# Reading an antibody interface on a DUF2442 protein

The starting design was an antibody Fv, a paired heavy and light variable domain, modelled against a DUF2442 domain-containing protein from Bacillota. Every structure and binding effect described here was computed, and none was measured.

Target sequence: MEGRPITKVEPMENGMLQVTFDTGNFVTVDMKPRFTGFRFGALQHSDIWNSADTDGSFVHWYKSGCPAPVAELAYDEIMKMTLGKSY

Starting design: VH: EVKLQESGPGLVAPSQSLSITCTVSGFSLTSYNVNWVRQPPGKGLEWLGMIQSNDWEYYNSALKSRLSISKDNSKSQVFLKMNSLQTDDTARYYCARDTEYNYVYIMDYWGQGTSVTVSS VL: DIELTQSPASLAVSLGQRATISCRASKSLIEDDHNLLFWYQQKPGQPPKLLIYLASNRASGVPDRFWGSGSGTDFTLNIHPVEEEDAATYYCQHLLIAPVTFGAGTKLEIK

Folding the sequences together gives this model.
């Protein structure tokens, strides 16, 4: 059960990130408010934003030519962003 | 033990360039961010910029045209360069490390600072 | 840019009394249920020392006579009882967005 719960990520327009899980369900996370902060500020650049990828547990973003991610978002953070903020 | 130590020229002539080195120990620059902050004599604190563990850089927009931050991870050194100095760039220059707590950065560890005077 | 307005600019407090320092932000400092507001103490000839992180948490080694409160845009640093060694300048700082900014400082003197 501690597998790879994230199966697909899709960076969308206006900073919306669609995250699909191993159940086939998905959520959409609004990342745009976080583009002004220090953790996710690099994502305001579209080439970095569109680089979104997953290893099954994290969403990663990359700067061209760099193997290390410039930003990452954990599965448990995605859950907190959708469950803790749903109302 | 976490330590940061700034080293700079002391006295610089106007219109020249400033180079300051922050040498760190007790942590890896591949895992932590480093900020630069200055303080003119008798005045408050001004943030200059940050270089992150992933090499992403942020700058104070008022100074961005004359300022660059870089690092050498293998030497545990962070560099501040500022061009076209004026007398109002006279200040004590600090480097400071972020400590991460619960995905939030906390600027907890500071060096002692190095004094830079811009004068003819 | 986020402005941090500290008041008062200076205050003088008798030993054993309470000092209260205010910091008001031009924008809410809340991100993901954290107030990204910090308090520093600076004595002459020394670097700033972190006292309070995330508005209300004491940094390691900071006595419990220092405490922070507030949320959103209005924050307070309290010192009670004030001791001789507390004579210093106090700064608030945010870390919400670039550029990072500091308040202008509040100088605390002991009567």
């Amino acid at each position: 059960m501690e597998g790879r719960p994230i199966t697909k990520v899709e960076p969308m327009e206006n900073g919306m990130l669609q995250v699909t899980f191993d159940t086939g369900n998905f959520v959409t996370v609004d990342m745009k408010p976080r583009f002004t902060g220090f953790r996710f500020g690099a994502l305001q650049h579209s080439d970095i934003w569109n680089s979104a990828d997953t290893d099954g547990s994290f969403v990663h973003w990359y700067k061209s030519g760099c193997p290390a991610p410039v930003a990452e978002l954990a599965y448990d953070e995605i859950m907190k962003m959708t469950l803790g903020k749903s109302y | 033990e976490v330590k940061l130590q700034e080293s700079g020229p002391g006295l610089v002539a106007p219109s020249q360039s400033l180079s300051i080195t922050c040498t760190v120990s007790g942590f890896s620059l591949t895992s932590y961010n480093v900020n630069w902050v200055r303080q003119p004599p008798g005045k408050g604190l001004e943030w200059l910029g940050m270089i992150q563990s992933n090499d992403w850089e942020y700058y104070n927009s008022a100074l961005k045209s004359r300022l660059s931050i870089s690092k050498d991870n293998s030497k545990s050194q962070v560099f501040l360069k500022m061009n076209s100095l004026q007398t109002d760039d006279t200040a004590r220059y600090y480097c400071a490390r972020d400590t991460e707590y619960n995905y939030v950065y906390i600027m907890d560890y500071w060096g002692q600072g190095t004094s830079v005077t811009v004068s003819s | 840019d986020i402005e941090l307005t500290q008041s008062p600019a200076s205050l003088a407090v008798s030993l054993g009394q309470r000092a209260t320092i205010s910091c008001r932000a031009s924008k809410s400092l809340i991100e993901d249920d954290h107030n990204l507001l910090f308090w520093y103490q600076q004595k002459p000839g020394q670097p700033p020392k972190l006292l309070i992180y995330l508005a209300s948490n004491r940094a390691s080694g900071v006595p419990d006579r220092f405490w922070g409160s507030g949320s959103g845009t209005d924050f307070t640093l309290n010192i009670h009882p004030v001791e001789e060694e507390d004579a210093a300048t106090y700064y608030c700082q945010h870390l919400l967005i670039a550029p990072v900014t500091f308040g202008a400082g509040t100088k605390l003197e002991i009567k």

Binder residues carry the prefix H: (heavy) or L: (light), and unprefixed residues belong to the target. Numbering runs sequentially along each chain and follows no antibody scheme.

The Fv sat around Phe38, in a target loop. H:Trp47, H:Met50, H:Tyr58, H:Tyr105, L:Leu95, L:Ala98 and L:Val100 all packed against it. CDR-H2 hydrogen-bonded to the target backbone through H:Gln52, H:Asn54 and H:Tyr58, while H:Trp56 rested on Ala42, His45 and Ile48. Elsewhere, H:Tyr103 lay against Arg39 and Glu77, L:Ile97 touched Thr36, and L:Asp32 formed a salt bridge with Arg34. This design was the first lead.

## 1. H:Gln52 and H:Tyr103

Changing H:glutamine 52 to isoleucine and H:tyrosine 103 to lysine was a probable impairment of predicted binding. The glutamine, in CDR-H2, had hydrogen-bonded to the Phe38 backbone, which an isoleucine side chain cannot do. In CDR-H3, lysine would replace a flat ring with a positive charge beside Arg39. Either could have hurt, but the variant could not be placed reliably on the target.

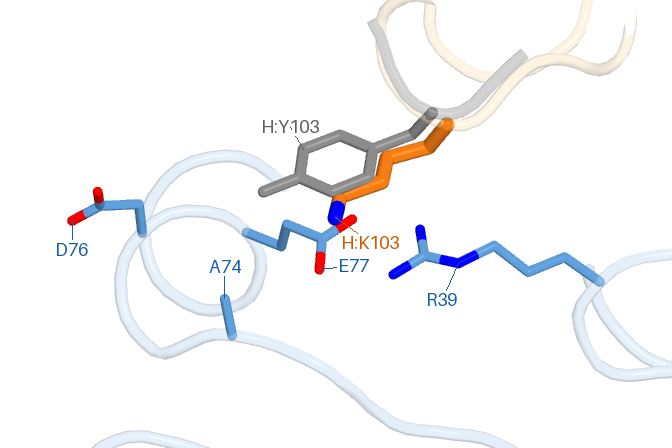
H:tyrosine 103 to lysine near Arg39 and Glu77, with the old side chain gray, the new one orange and target residues blue. Only one of the repeated predictions is pictured each time, with dashes for its possible hydrogen bonds; the text counts only contacts that most of the models share.

## 2. H:Tyr58 and H:Tyr103

The predicted effect of H:tyrosine 58 to glutamine with H:tyrosine 103 to proline was strongly negative. H:Tyr58, in CDR-H2, had both packed against Phe38 and Gly41 and hydrogen-bonded to their backbones. No trustworthy pose emerged. Removing both rings plausibly cost too much contact surface, though their shares could not be separated.

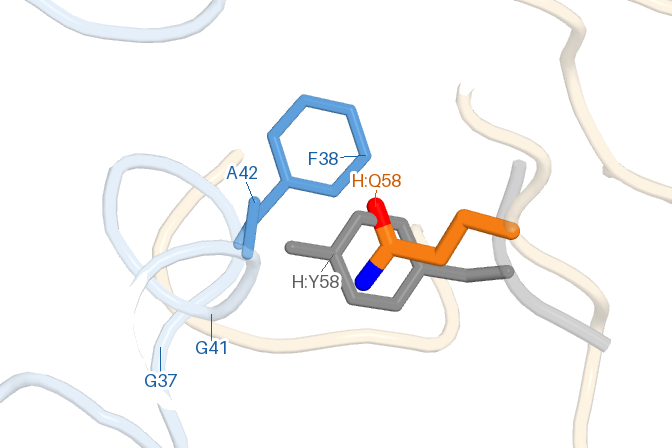
H:tyrosine 58 to glutamine, with Gly37, Phe38, Gly41 and Ala42.

## 3. H:Tyr105 and L:Ile97

Following H:tyrosine 105 to valine and L:isoleucine 97 to methionine, the Fv was predicted to bind more weakly. The old residues had touched Phe38 from CDR-H3 and Thr36 from CDR-L3, respectively. Both replacements were hydrophobic but differently shaped. With the binding geometry uncertain, contacts offered no explanation.

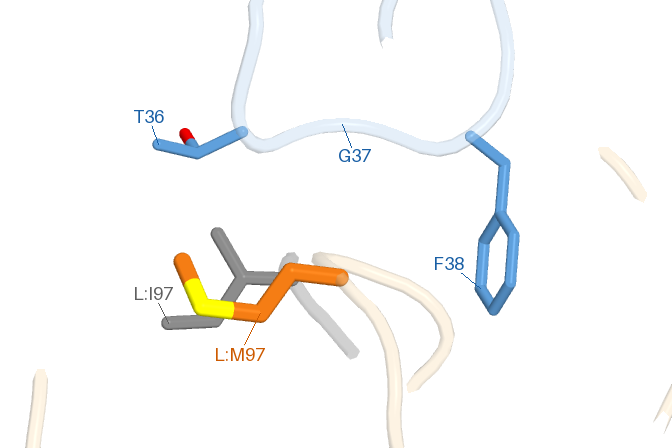
L:isoleucine 97 to methionine, with Thr36, Gly37 and Phe38.

## 4. L:Leu95 and L:Ile97

Given L:leucine 95 to glutamate and L:isoleucine 97 to glutamate, predicted binding rose, and the variant became the current lead. These CDR-L3 positions still packed against Phe38 and Thr36, respectively, as glutamate's methylene groups allow. Meanwhile, H:Tyr58 lost its bond to Gly41, and H:Tyr103 left Glu77.

The contacts therefore did not account for the gain. Negative charge may suit a target segment carrying Arg34 and Arg39, but no new salt bridge appeared.

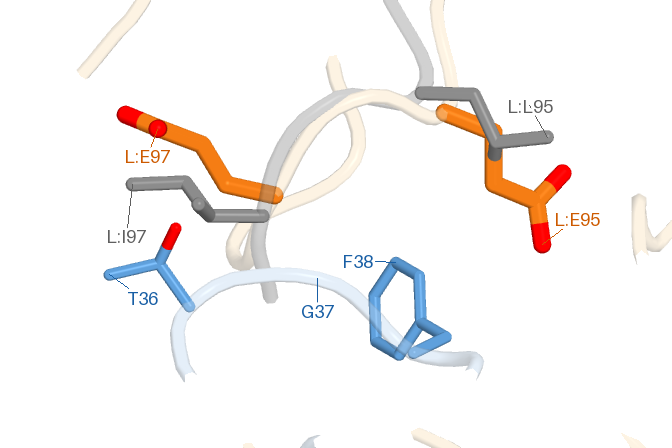
L:leucine 95 to glutamate and L:isoleucine 97 to glutamate, with Thr36, Gly37 and Phe38.

## 5. H:Gln52, H:Asn54 and L:Val100

As a result of H:glutamine 52 to arginine, H:asparagine 54 to alanine and L:valine 100 to isoleucine, predicted affinity increased. All three were carried forward.

The longer arginine bonded to the backbone of Val70, in a target strand, where glutamine had bonded to Phe38. H:Ala54 kept the packing on Val70, and its backbone and that of H:Asp55 gained hydrogen bonds to Lys63. L:Ile100 stayed against Phe38, and the contacts lost in trial 4 returned. A better-seated CDR-H2 was a plausible cause, although no single substitution could be credited.

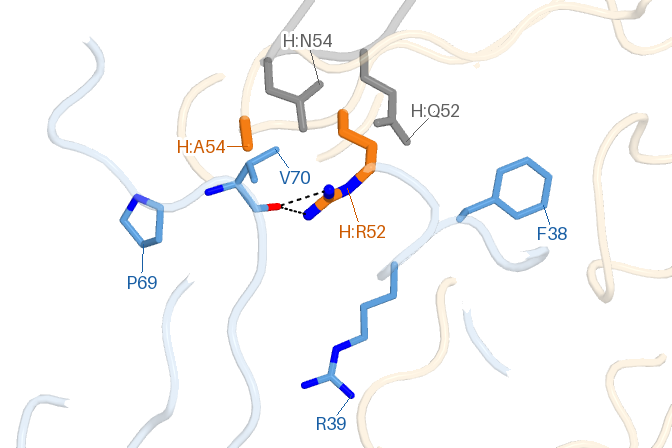
H:glutamine 52 to arginine and H:asparagine 54 to alanine, with Phe38, Arg39, Pro69 and Val70.

## 6. H:Tyr58, H:Tyr105 and L:Asp32

Together, H:tyrosine 58 to aspartate, H:tyrosine 105 to leucine and L:aspartate 32 to glutamate made predicted binding weaker. Both heavy-chain replacements still touched Phe38, but the short aspartate lost the tyrosine's backbone bonds and its contact with Gly41. In CDR-L1, the salt bridge to Arg34 faded to a glancing touch.

H:Arg52 switched from Val70 to Phe38, and H:Ala54 and H:Trp56 let go of Lys63. A new bond from H:Tyr103 to Glu72 apparently did not compensate.

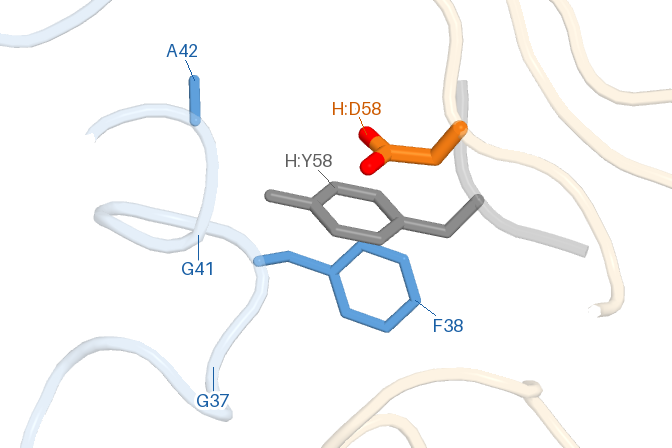
H:tyrosine 58 to aspartate, with Gly37, Phe38, Gly41 and Ala42.

## 7. H:Tyr58 and L:Glu97

The pairing of H:tyrosine 58 to valine with L:glutamate 97 to alanine was a probable impairment, and a large one, in the model. The variant found no dependable pose. Valine lacks the reach and hydroxyl that tyrosine had offered Phe38 and Gly41, and alanine offers Thr36 little surface, so both sides of the target loop may have lost support.

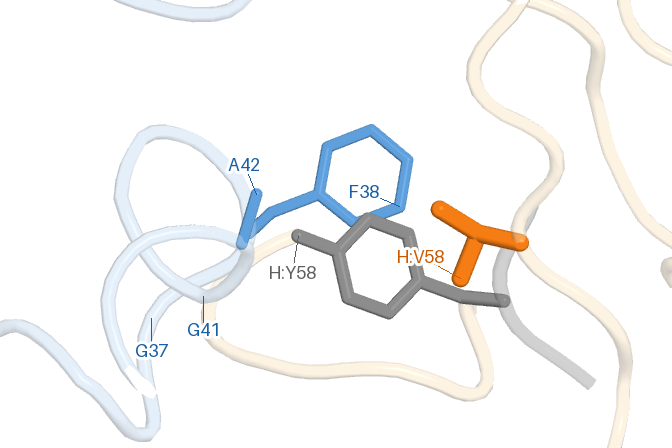
H:tyrosine 58 to valine, with Gly37, Phe38, Gly41 and Ala42.

## 8. H:Tyr105

The computed effect of H:tyrosine 105 to proline on binding was positive, and this variant became the current lead. The tyrosine had packed against Phe38, whereas proline made no lasting target contact. Nearby, H:Tyr103 gained a hydrogen bond to Glu72.

Proline restricts the backbone, so it may have held CDR-H3 in a useful shape. Because it came alone, this substitution showed that giving up a direct contact could improve a prediction.

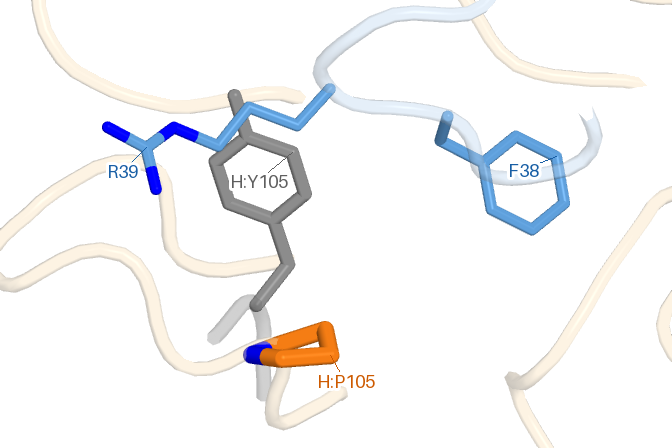
H:tyrosine 105 to proline, with Phe38 and Arg39.

## 9. H:Trp56, L:Glu31 and L:Glu95

Following H:tryptophan 56 to tyrosine, L:glutamate 31 to tyrosine and L:glutamate 95 to valine, the Fv was expected to bind more weakly. H:Tyr56 kept Ala42, His45 and Ile48 and added a hydrogen bond to His45, but it missed Lys63 and Val70, which the larger tryptophan had covered. L:Val95 only grazed Phe38, and neither residue at L:31 engaged the target.

H:Pro105 picked up Phe38, while H:Ala54 lost its bond to Lys63 and H:Tyr103 left Glu77. Reduced coverage may have outweighed the gains.

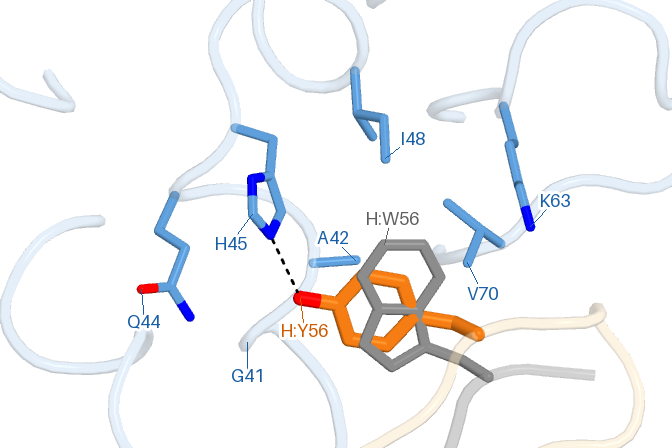
H:tryptophan 56 to tyrosine, with Ala42, His45, Ile48, Lys63 and Val70.

## 10. H:Asn102 and L:Ile30

Given H:asparagine 102 to glutamate and L:isoleucine 30 to valine, predicted binding stayed about level, and the current lead was kept. These positions, in CDR-H3 and CDR-L1, made no persistent target contact before or after, which probably explained the tolerance.

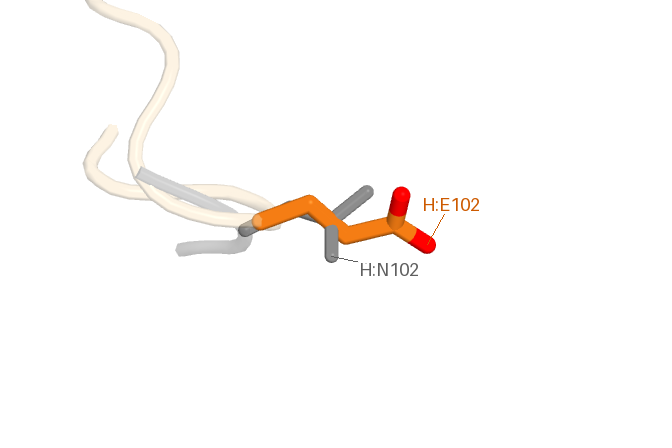
H:asparagine 102 to glutamate, with no target residue close enough to be drawn.

## 11. H:Asp55, L:Asp32 and L:Glu97

As a result of H:aspartate 55 to asparagine, L:aspartate 32 to threonine and L:glutamate 97 to valine, predicted affinity decreased sharply. Each substitution removed a negative charge. Threonine could not keep the salt bridge to Arg34, the backbone bond from H:55 to Lys63 disappeared, and valine merely brushed Thr36 and its neighbours.

H:Trp56 also left Val70, H:Tyr58 lost its bond to Gly41, and L:Glu95 left Phe38, suggesting a general loosening.

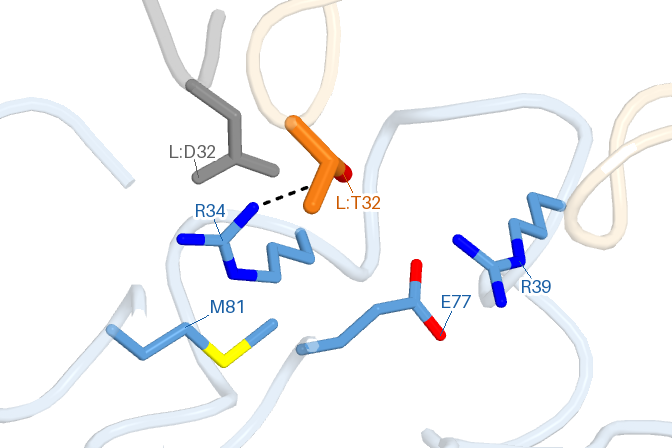
L:aspartate 32 to threonine, with Arg34, Arg39, Glu77 and Met81.

## 12. L:Asp32

On its own, L:aspartate 32 to glutamate made predicted binding essentially no different, and aspartate was retained. The salt bridge to Arg34 survived the extra methylene group, so charge seemed to matter more than length. This also pointed toward the heavy-chain substitutions as the trouble in trial 6, although the lead had since changed.

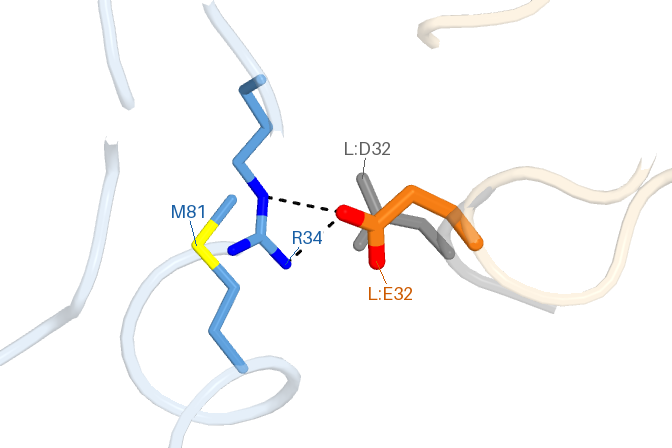
L:aspartate 32 to glutamate, with Arg34 and Met81.

## 13. H:Asp55, H:Tyr103 and L:Glu97

Combining H:aspartate 55 to serine, H:tyrosine 103 to valine and L:glutamate 97 to asparagine was a probable and severe impairment of modelled binding. Serine kept the bond to Lys63, as a main-chain interaction permits. Valine lost the tyrosine's packing on Arg39 and Glu77 and its bond to Glu72, while asparagine only skimmed the Thr36 loop.

H:Tyr101 moved onto Phe38 and Arg39, but the bonds from H:Ala54 to Lys63 and H:Tyr58 to Gly41 broke. The missing ring was a likely contributor.

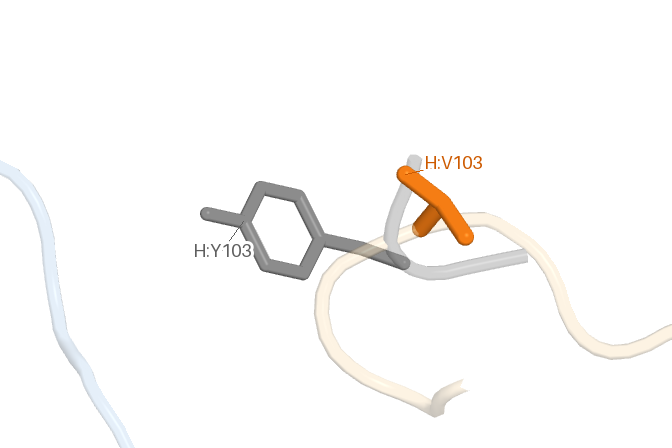
H:tyrosine 103 to valine, with the old binder laid onto the new pose and no target residue close enough to be drawn.

## 14. H:Tyr58 and L:Glu97

The predicted effect of H:tyrosine 58 to threonine with L:glutamate 97 to asparagine was strongly negative. Threonine has a hydroxyl but was apparently too short to reach Phe38 or Gly41, and asparagine again made only faint contact around Thr36. H:Arg52 and H:Ala54 also lost their hold on Val70, and H:Ala54 its bond to Lys63, suggesting that the CDR-H2 contacts depended on one another.

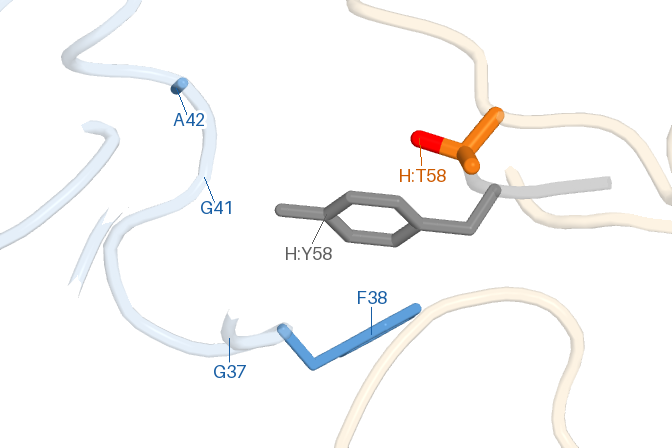
H:tyrosine 58 to threonine, with Gly37, Phe38, Gly41 and Ala42.

## 15. H:Met50 and H:Arg52

Following H:methionine 50 to tryptophan and H:arginine 52 to tyrosine, the Fv was predicted to bind much more weakly. Methionine had lain against Phe38, while arginine had packed on Arg39 and bonded to the Val70 backbone. Bulky rings may have crowded this part of CDR-H2, but the modelled placement was too uncertain to tell.

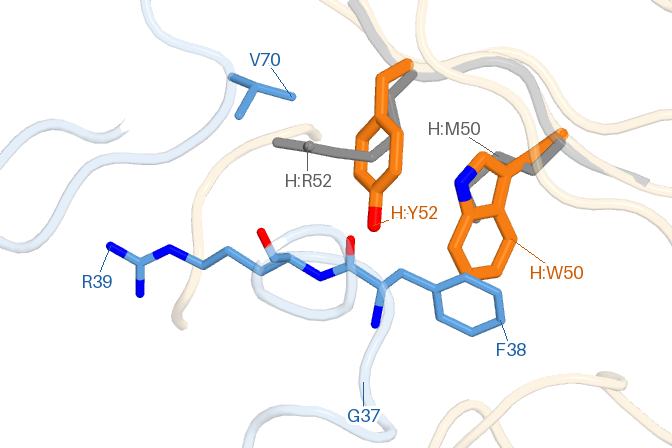
H:methionine 50 to tryptophan and H:arginine 52 to tyrosine, laid onto the earlier design's pose, with Gly37, Phe38, Arg39 and Val70.

## 16. H:Arg52

Given H:arginine 52 to tyrosine alone, predicted binding dropped steeply, again without a reliable pose. This substitution was thus enough to cause a loss like that in trial 15, leaving the effect of tryptophan at H:50 unknown. Glutamine and arginine had both reached the target backbone from here, so the position seemed to suit a flexible hydrogen-bond donor better than a rigid ring.

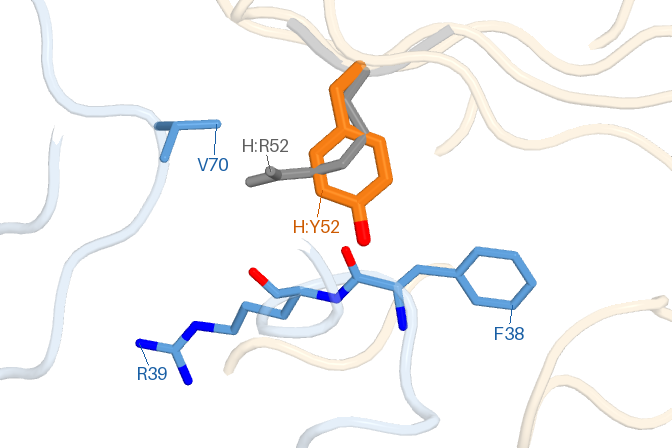
H:arginine 52 to tyrosine, laid onto the earlier design's pose, with Phe38, Arg39 and Val70.

## The best design and what the target favored

The lead from trial 8 was the best overall, carrying H:Arg52, H:Ala54, H:Pro105, L:Glu95, L:Glu97 and L:Ile100. Its predicted binding was far better than that of the starting design, with moderate confidence in the modelled interface.

Final design: VH: EVKLQESGPGLVAPSQSLSITCTVSGFSLTSYNVNWVRQPPGKGLEWLGMIRSADWEYYNSALKSRLSISKDNSKSQVFLKMNSLQTDDTARYYCARDTEYNYVPIMDYWGQGTSVTVSS VL: DIELTQSPASLAVSLGQRATISCRASKSLIEDDHNLLFWYQQKPGQPPKLLIYLASNRASGVPDRFWGSGSGTDFTLNIHPVEEEDAATYYCQHELEAPITFGAGTKLEIK

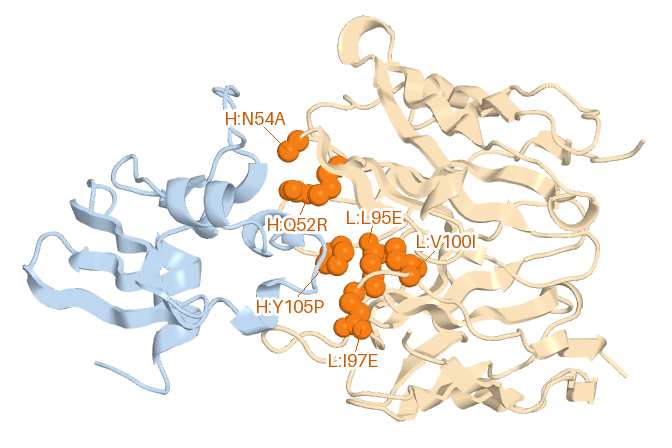
The whole final complex, with the target pale blue, the binder pale orange and side chains that differ from the start as orange spheres.

The predictions favored enclosing Phe38 with H:Trp47, H:Met50, H:Tyr58 and CDR-L3, where the glutamates at L:95 and L:97 did well as a pair. Toward Val70 and Lys63, they favored a long, flexible donor at H:52, with alanine at H:54 and a broad tryptophan at H:56. Arg34 was suited by either acidic residue at L:32. In CDR-H3, the preference was for tyrosine at H:103, spanning Arg39, Glu72 and Glu77, and proline at H:105.

The clearest thing to avoid was tyrosine at H:52. Every variant that replaced H:Tyr58, H:Tyr103 or L:Glu97 also fared worse, though always alongside other substitutions. The predictions therefore favored keeping those side chains, along with the hydrogen bonds from CDR-H2 to the target backbone.